The starting design is a 94-residue minibinder that lays one of its β-strands alongside a strand near the N-terminus of its target, an acyl-CoA hydrolase from Peptococcus.

Target sequence: MRPTELSFEIMLRPEWLNGSQTYHGGEMLKLMDELCGSLATVYDPRTYVTGFIHGVSLSGSPTVRNIIRGHATICYTTARTVAMEVTLYYRKRSELQAEEKICAHGYYVFVATDGTGPIQPYTQADGDKADRLKKDIAAYLQAAPTD

Starting binder sequence: SPHSAVVEAIYLPDGNLNIRITRNDGKVYIIKIVELLPYIMIPEFKWVDDDGDTITLRLFLDGLRIVEAELRVRDKDTGRVHDYEVELRIRHAN

Every structure and binding outcome described here is predicted by computation, and none has been measured.

The binder's fourth strand pairs with the target through backbone hydrogen bonds: binder M41 with target E9, binder E44 with target S7, and binder K46 with target T4 and E5. K46 also forms a salt bridge with E5. From the same strand, F45 rests against target P3, L6 and V42, and W47 against target M1 and P3. In the preceding binder loop, Y39 lies among target I10, W16 and L31 and hydrogen-bonds to target E34, while I33 and V34 lean on the target helix at V42 and T41, respectively.

Each step makes one or more replacements in the parent sequence, meaning the best binder design up to that point.

## Step 1: L37R

The replacement L37R leaves predicted binding about the same, and the starting design remains the parent sequence. Leucine at this loop position lies against target E34, and arginine does likewise. A positive side chain beside a glutamate might be expected to help, but no salt bridge appears in the model.

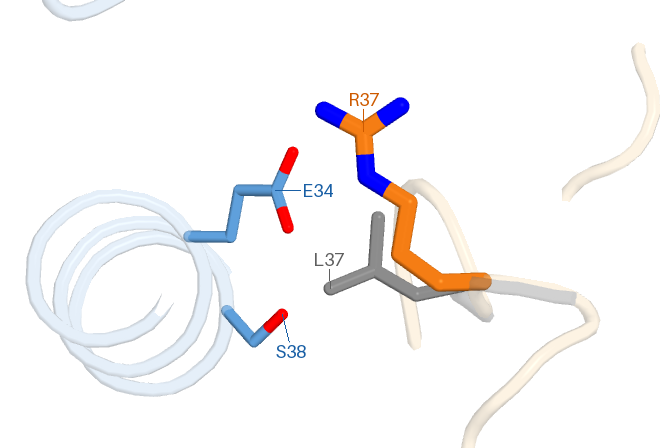
L37R beside target E34 and S38, with the old side chain in gray, the new one in orange and target residues in blue. The close-ups each come from a single predicted structure, whose polar contacts are dashed; the text goes by what most predictions agree on, which may be fewer bonds.

## Step 2: M41V/F45M/D49A

With M41V/F45M/D49A, the modelled interface deteriorates sharply, and the set is discarded. Binder M41 had covered target E9, I10 and M11 and made a backbone hydrogen bond with E9, whereas the shorter valine only grazes E9. Methionine at binder position 45 keeps target P3 but loses L6 and V42. Position 49 hardly meets target M1 in either form.

Binder K46 gains a backbone hydrogen bond to target T4, evidently too little to compensate. Thinner packing at both 41 and 45 is the likely cause, though their shares cannot be separated.

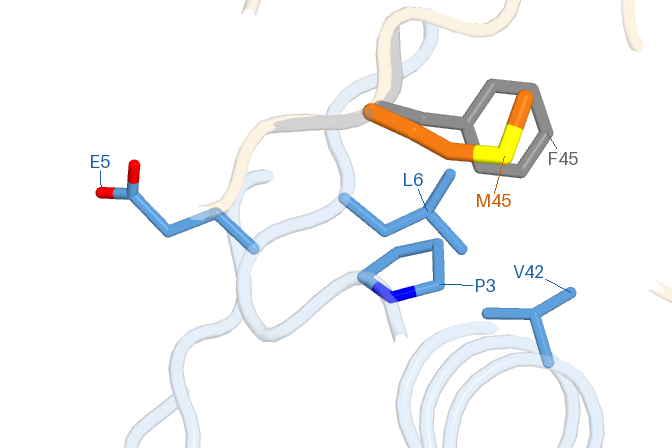
F45M with target P3, E5, L6 and V42.

## Step 3: F45M/W47R/D50I

F45M/W47R/D50I is predicted to weaken binding greatly and is not kept. The variant cannot be placed reliably on the target, so only the old contacts offer guidance. Binder F45 and W47 together covered a nonpolar patch made of target M1, P3, L6 and V42, while D50 merely brushed M1. Removing both aromatic rings and introducing a charge plausibly undermines this end of the strand pairing.

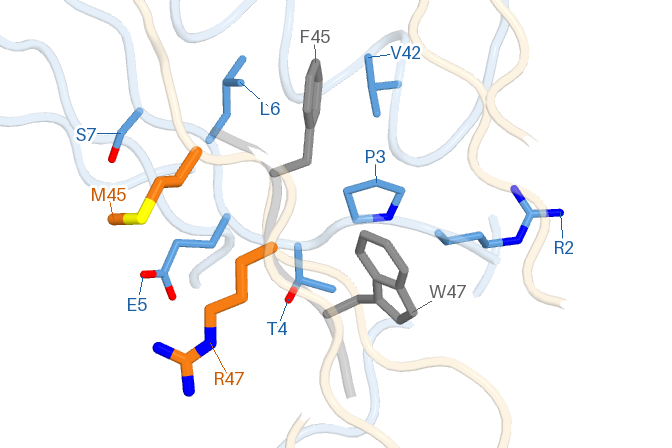
F45M and W47R, laid onto the parent sequence's pose, with target residues R2 through S7 and V42.

## Step 4: I40T

I40T makes no appreciable difference to predicted binding, so the parent sequence stands. Threonine sits against target F8 as isoleucine did, and binder L37 now reaches that ring too. The contact apparently tolerates a smaller, more polar side chain.

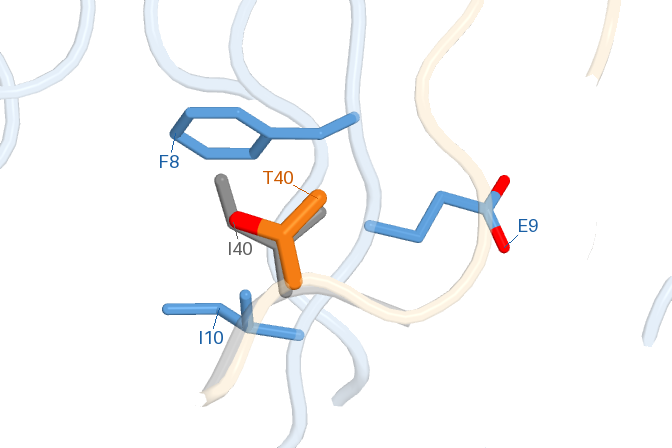
I40T next to target F8, E9 and I10.

## Step 5: I33G

I33G is predicted to strengthen binding, and the variant becomes the parent sequence. Isoleucine in this binder loop had pressed on target V42, while glycine scarcely reaches T41 or V42. Binder I31 takes over the contact with V42. Meanwhile, binder K32 draws away from target P45, and binder L37 from target E34.

The contacts alone do not explain the gain. One possibility is that exchanging a stiff, β-branched residue for flexible glycine lets the loop and the adjoining strand settle more comfortably against the helix.

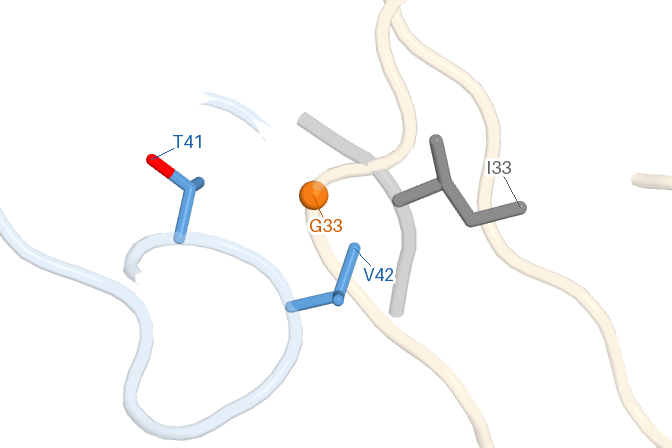
I33G near target T41 and V42.

## Step 6: K32V/E44R/W47R

After K32V/E44R/W47R, the modelled interface deteriorates severely, and the parent sequence is retained. No dependable bound arrangement emerges. Beforehand, binder K32 was only marginally in contact, E44 paired through its backbone with target S7, and W47 lay over target M1 and P3.

W47R is shared with step 3, which suggests that arginine is a poor substitute for a broad ring on this nonpolar surface. It comes with other replacements both times, however, so the case against it is circumstantial.

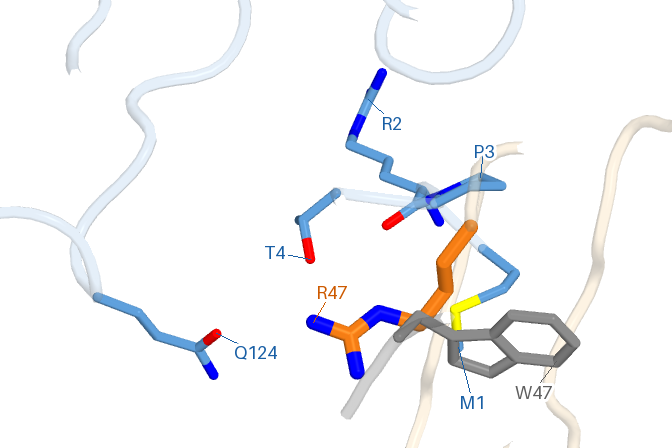
W47R, superimposed on the parent sequence's pose, with target M1, R2, P3, T4 and Q124.

## Step 7: I40V

Predicted binding holds steady with I40V, which is not adopted. Valine, one carbon smaller than isoleucine, still meets target F8. Taken with the threonine result, this suggests that the extra carbon contributes little.

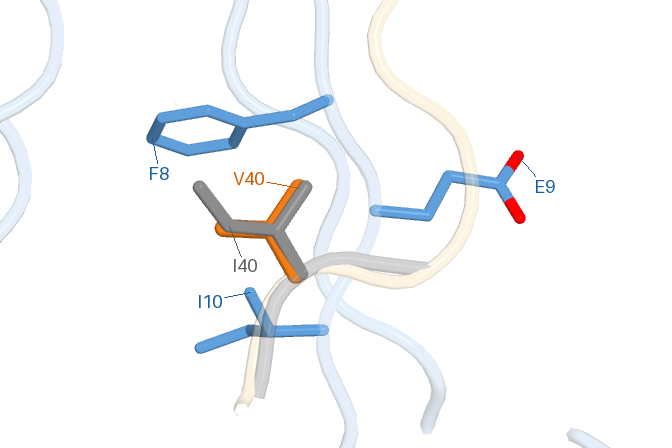
I40V alongside target F8, E9 and I10.

## Step 8: L37Y/Y39W/M41I

The modelled interface improves with L37Y/Y39W/M41I, and all three replacements join I33G in the parent sequence. Just before this step, binder Y39 touched target W16 and hydrogen-bonded to E34. Tryptophan gives up that bond but spreads across target I10, R13, W16, L31 and E34, and its backbone bonds to that of target M11.

Binder I41 preserves methionine's contacts with target E9, I10 and M11, and Y37 skims target E34 and S38, where leucine had no stable contact. Nearby, binder I42 gains packing and a backbone hydrogen bond with target E9, and binder P43 meets target F8. The large indole suits a patch of nonpolar groups and long side-chain stems, and isoleucine favors strand geometry. Either could contribute, but this step isolates neither.

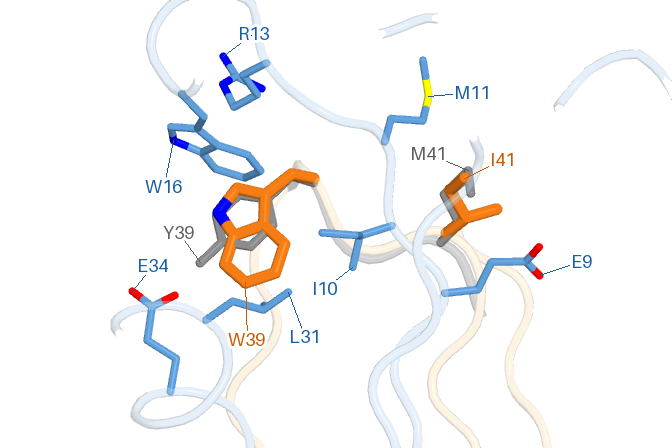
Y39W and M41I among target E9, I10, M11, R13, W16, L31 and E34.

## Step 9: K32E/I41V/I42V

K32E/I41V/I42V is predicted to weaken binding by a wide margin and is dropped. The prediction offers no trustworthy placement for this binder. In the parent sequence, I41 and I42 both bond to the backbone of target E9, with I41 also covering I10 and M11, while binder K32 sits at the fringe near target T41, V42 and P45.

Valine at 41 also featured in the large loss of step 2, so it may be too short for this site. The charge reversal at 32 and the trimming at 42 remain possible contributors.

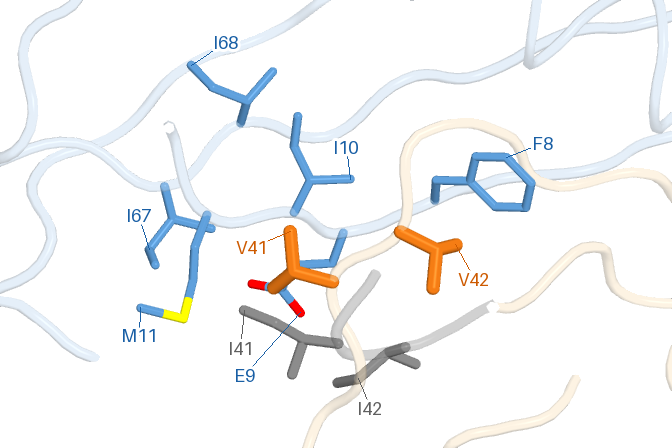
I41V and I42V, overlaid on the parent sequence's pose, with target F8 through M11, I67 and I68.

## Step 10: P43M

P43M is predicted to strengthen binding and is carried into the parent sequence. Both proline and methionine contact target F8, and the differences appear around them. Binder Y37 now reaches F8, binder E35 hydrogen-bonds to target S38, and binder I31 meets target M1. In exchange, the backbone bonds from binder I30 to target M1 and from binder W39 to target M11 disappear, as does the contact of binder W47 with target P3.

Proline restricts the backbone and lacks an amide hydrogen, making it an awkward residue within a strand. Relieving that constraint may allow a better overall fit.

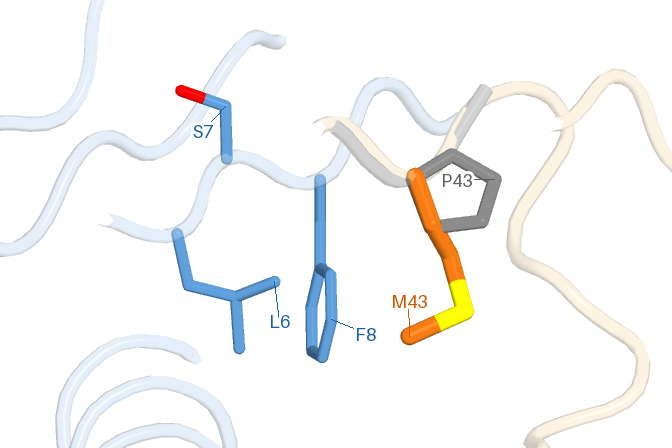
P43M opposite target L6, S7 and F8.

## Step 11: K32I/G33H/I40L

With K32I/G33H/I40L, the modelled interface is about as good as before, and the parent sequence is unchanged. Binder I32 and H33 both settle on target P45, improving on the glancing contacts of lysine and glycine. Leucine at 40 keeps target F8, while binder I31 loses target M1. The gains and the loss may offset each other. In this company, at least, position 33 does not have to be glycine.

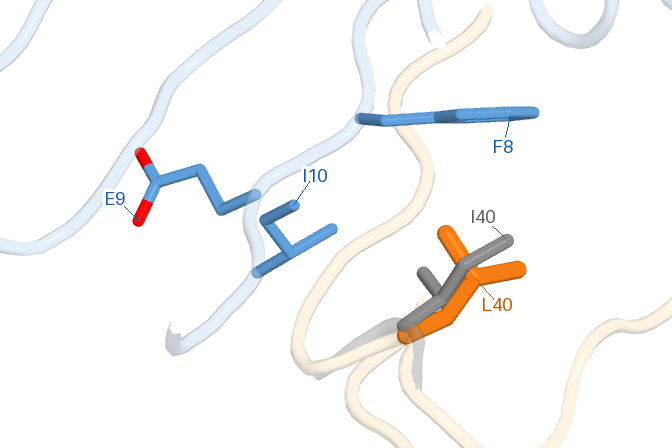
I40L with target F8, E9 and I10.

## Step 12: E35K

E35K has little effect on predicted binding and is set aside. The glutamate's hydrogen bond to target S38 gives way to a faint contact of lysine with S38 and T41, and binder I41 slips off target I10. Since even a charge reversal is tolerated, that hydrogen bond is unlikely to be the main source of the gain in step 10.

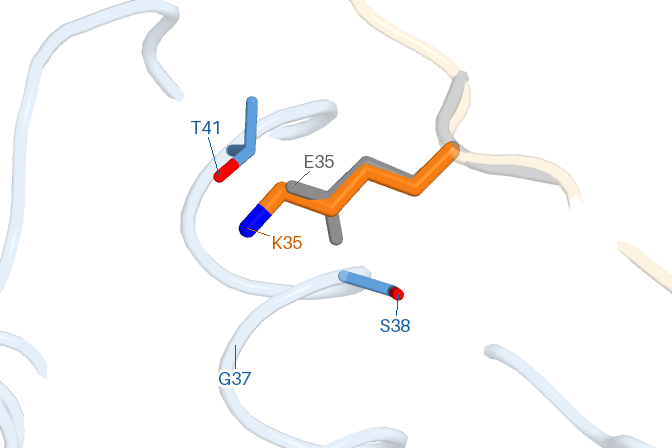
E35K near target G37, S38 and T41.

## Step 13: F45L

F45L leaves the predicted strength of binding essentially unchanged, so the parent sequence keeps phenylalanine. Leucine holds the same target residues, P3 and L6, and adds V42. Elsewhere, binder M43 reaches target L6, binder E35 rests on target S38, and binder I30 regains its backbone bond with target M1 as I31 lets go of that residue.

An aromatic ring thus seems unnecessary at 45. Branched leucine covers the patch that methionine only partly covered in step 2, although the surrounding sequences differ.

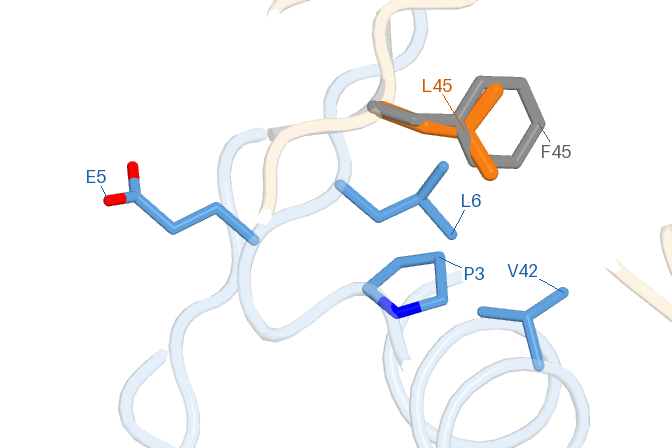
F45L among target P3, E5, L6 and V42.

## Step 14: I42V

On its own, I42V is neutral for predicted binding, and it is not taken forward. Valine maintains both the backbone bond and the packing with target E9, and binder R58 gains a salt bridge to that glutamate with no evident benefit. This shifts suspicion for step 9 toward I41V, K32E or the combination, bearing in mind that the parent sequence has since acquired M43.

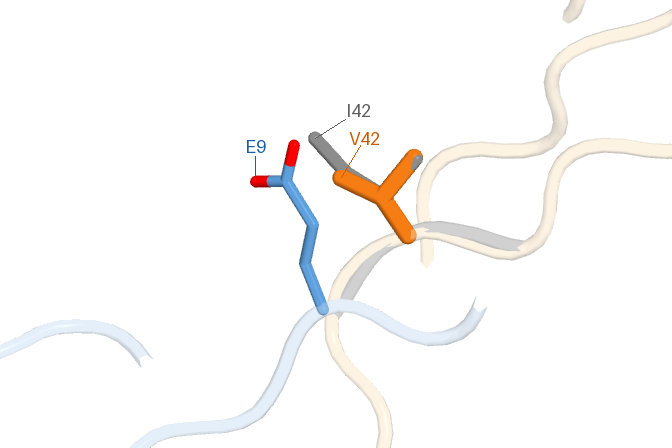
I42V beside target E9.

## Step 15: W39R

The modelled interface neither improves nor deteriorates noticeably with W39R, and tryptophan stays. The indole had touched target F8, I10, R13, W16, L31 and E34. Arginine retains the packing on W16 and forms a salt bridge with E34, while binder F45 picks up target V42. Charge pairing may make up for the lost nonpolar contact, giving this site two chemically different solutions.

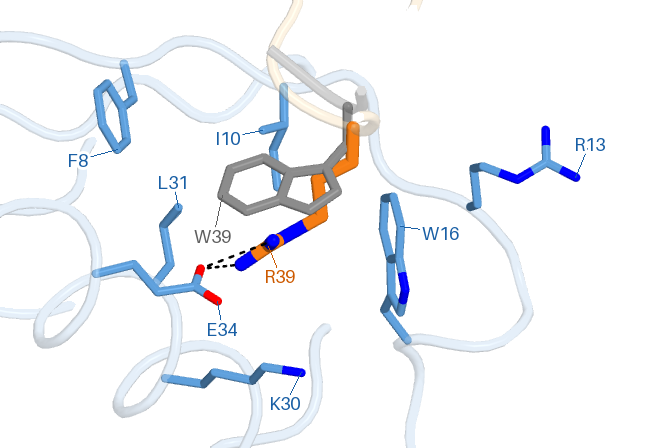
W39R with target F8, I10, R13, W16, K30, L31 and E34.

## The resulting design

The best design is the parent sequence established in step 10, carrying I33G/L37Y/Y39W/M41I/P43M. It is predicted to bind far better than the starting design, and its interface is modelled with confidence.

Final binder sequence: SPHSAVVEAIYLPDGNLNIRITRNDGKVYIIKGVELYPWIIIMEFKWVDDDGDTITLRLFLDGLRIVEAELRVRDKDTGRVHDYEVELRIRHAN

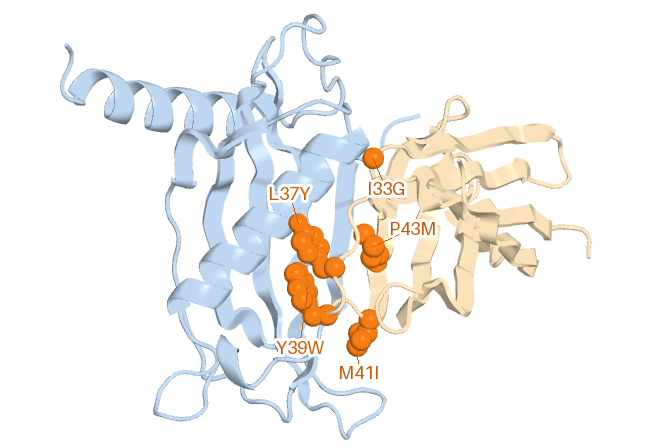
The whole final complex, with the target in pale blue, the binder in pale orange and the side chains that differ from the start as orange spheres.

## What this target wants from a binder

The predictions favor a binder strand, here spanning positions 41 to 46, that pairs with the target backbone from T4 to E9 and is supported by substantial nonpolar side chains. Isoleucine or methionine at binder position 41 covers target E9, I10 and M11. Methionine is preferred to proline at 43, beside target F8. Phenylalanine or leucine at 45 fits target P3 and L6, and tryptophan at 47 covers target M1.

In the binder loop, position 39 is served by a large side chain that engages target W16 and E34, either tryptophan through broad packing or arginine with a salt bridge. Glycine is favored over isoleucine at 33. Positions 35, 37, 40 and 42 tolerate the single replacements tried.

The predictions disfavor combinations that strip packing from either end of the paired strand. Every large loss includes valine at 41 or arginine at 47, sometimes with methionine at 45. None of these is tested alone, but they are the first replacements to avoid.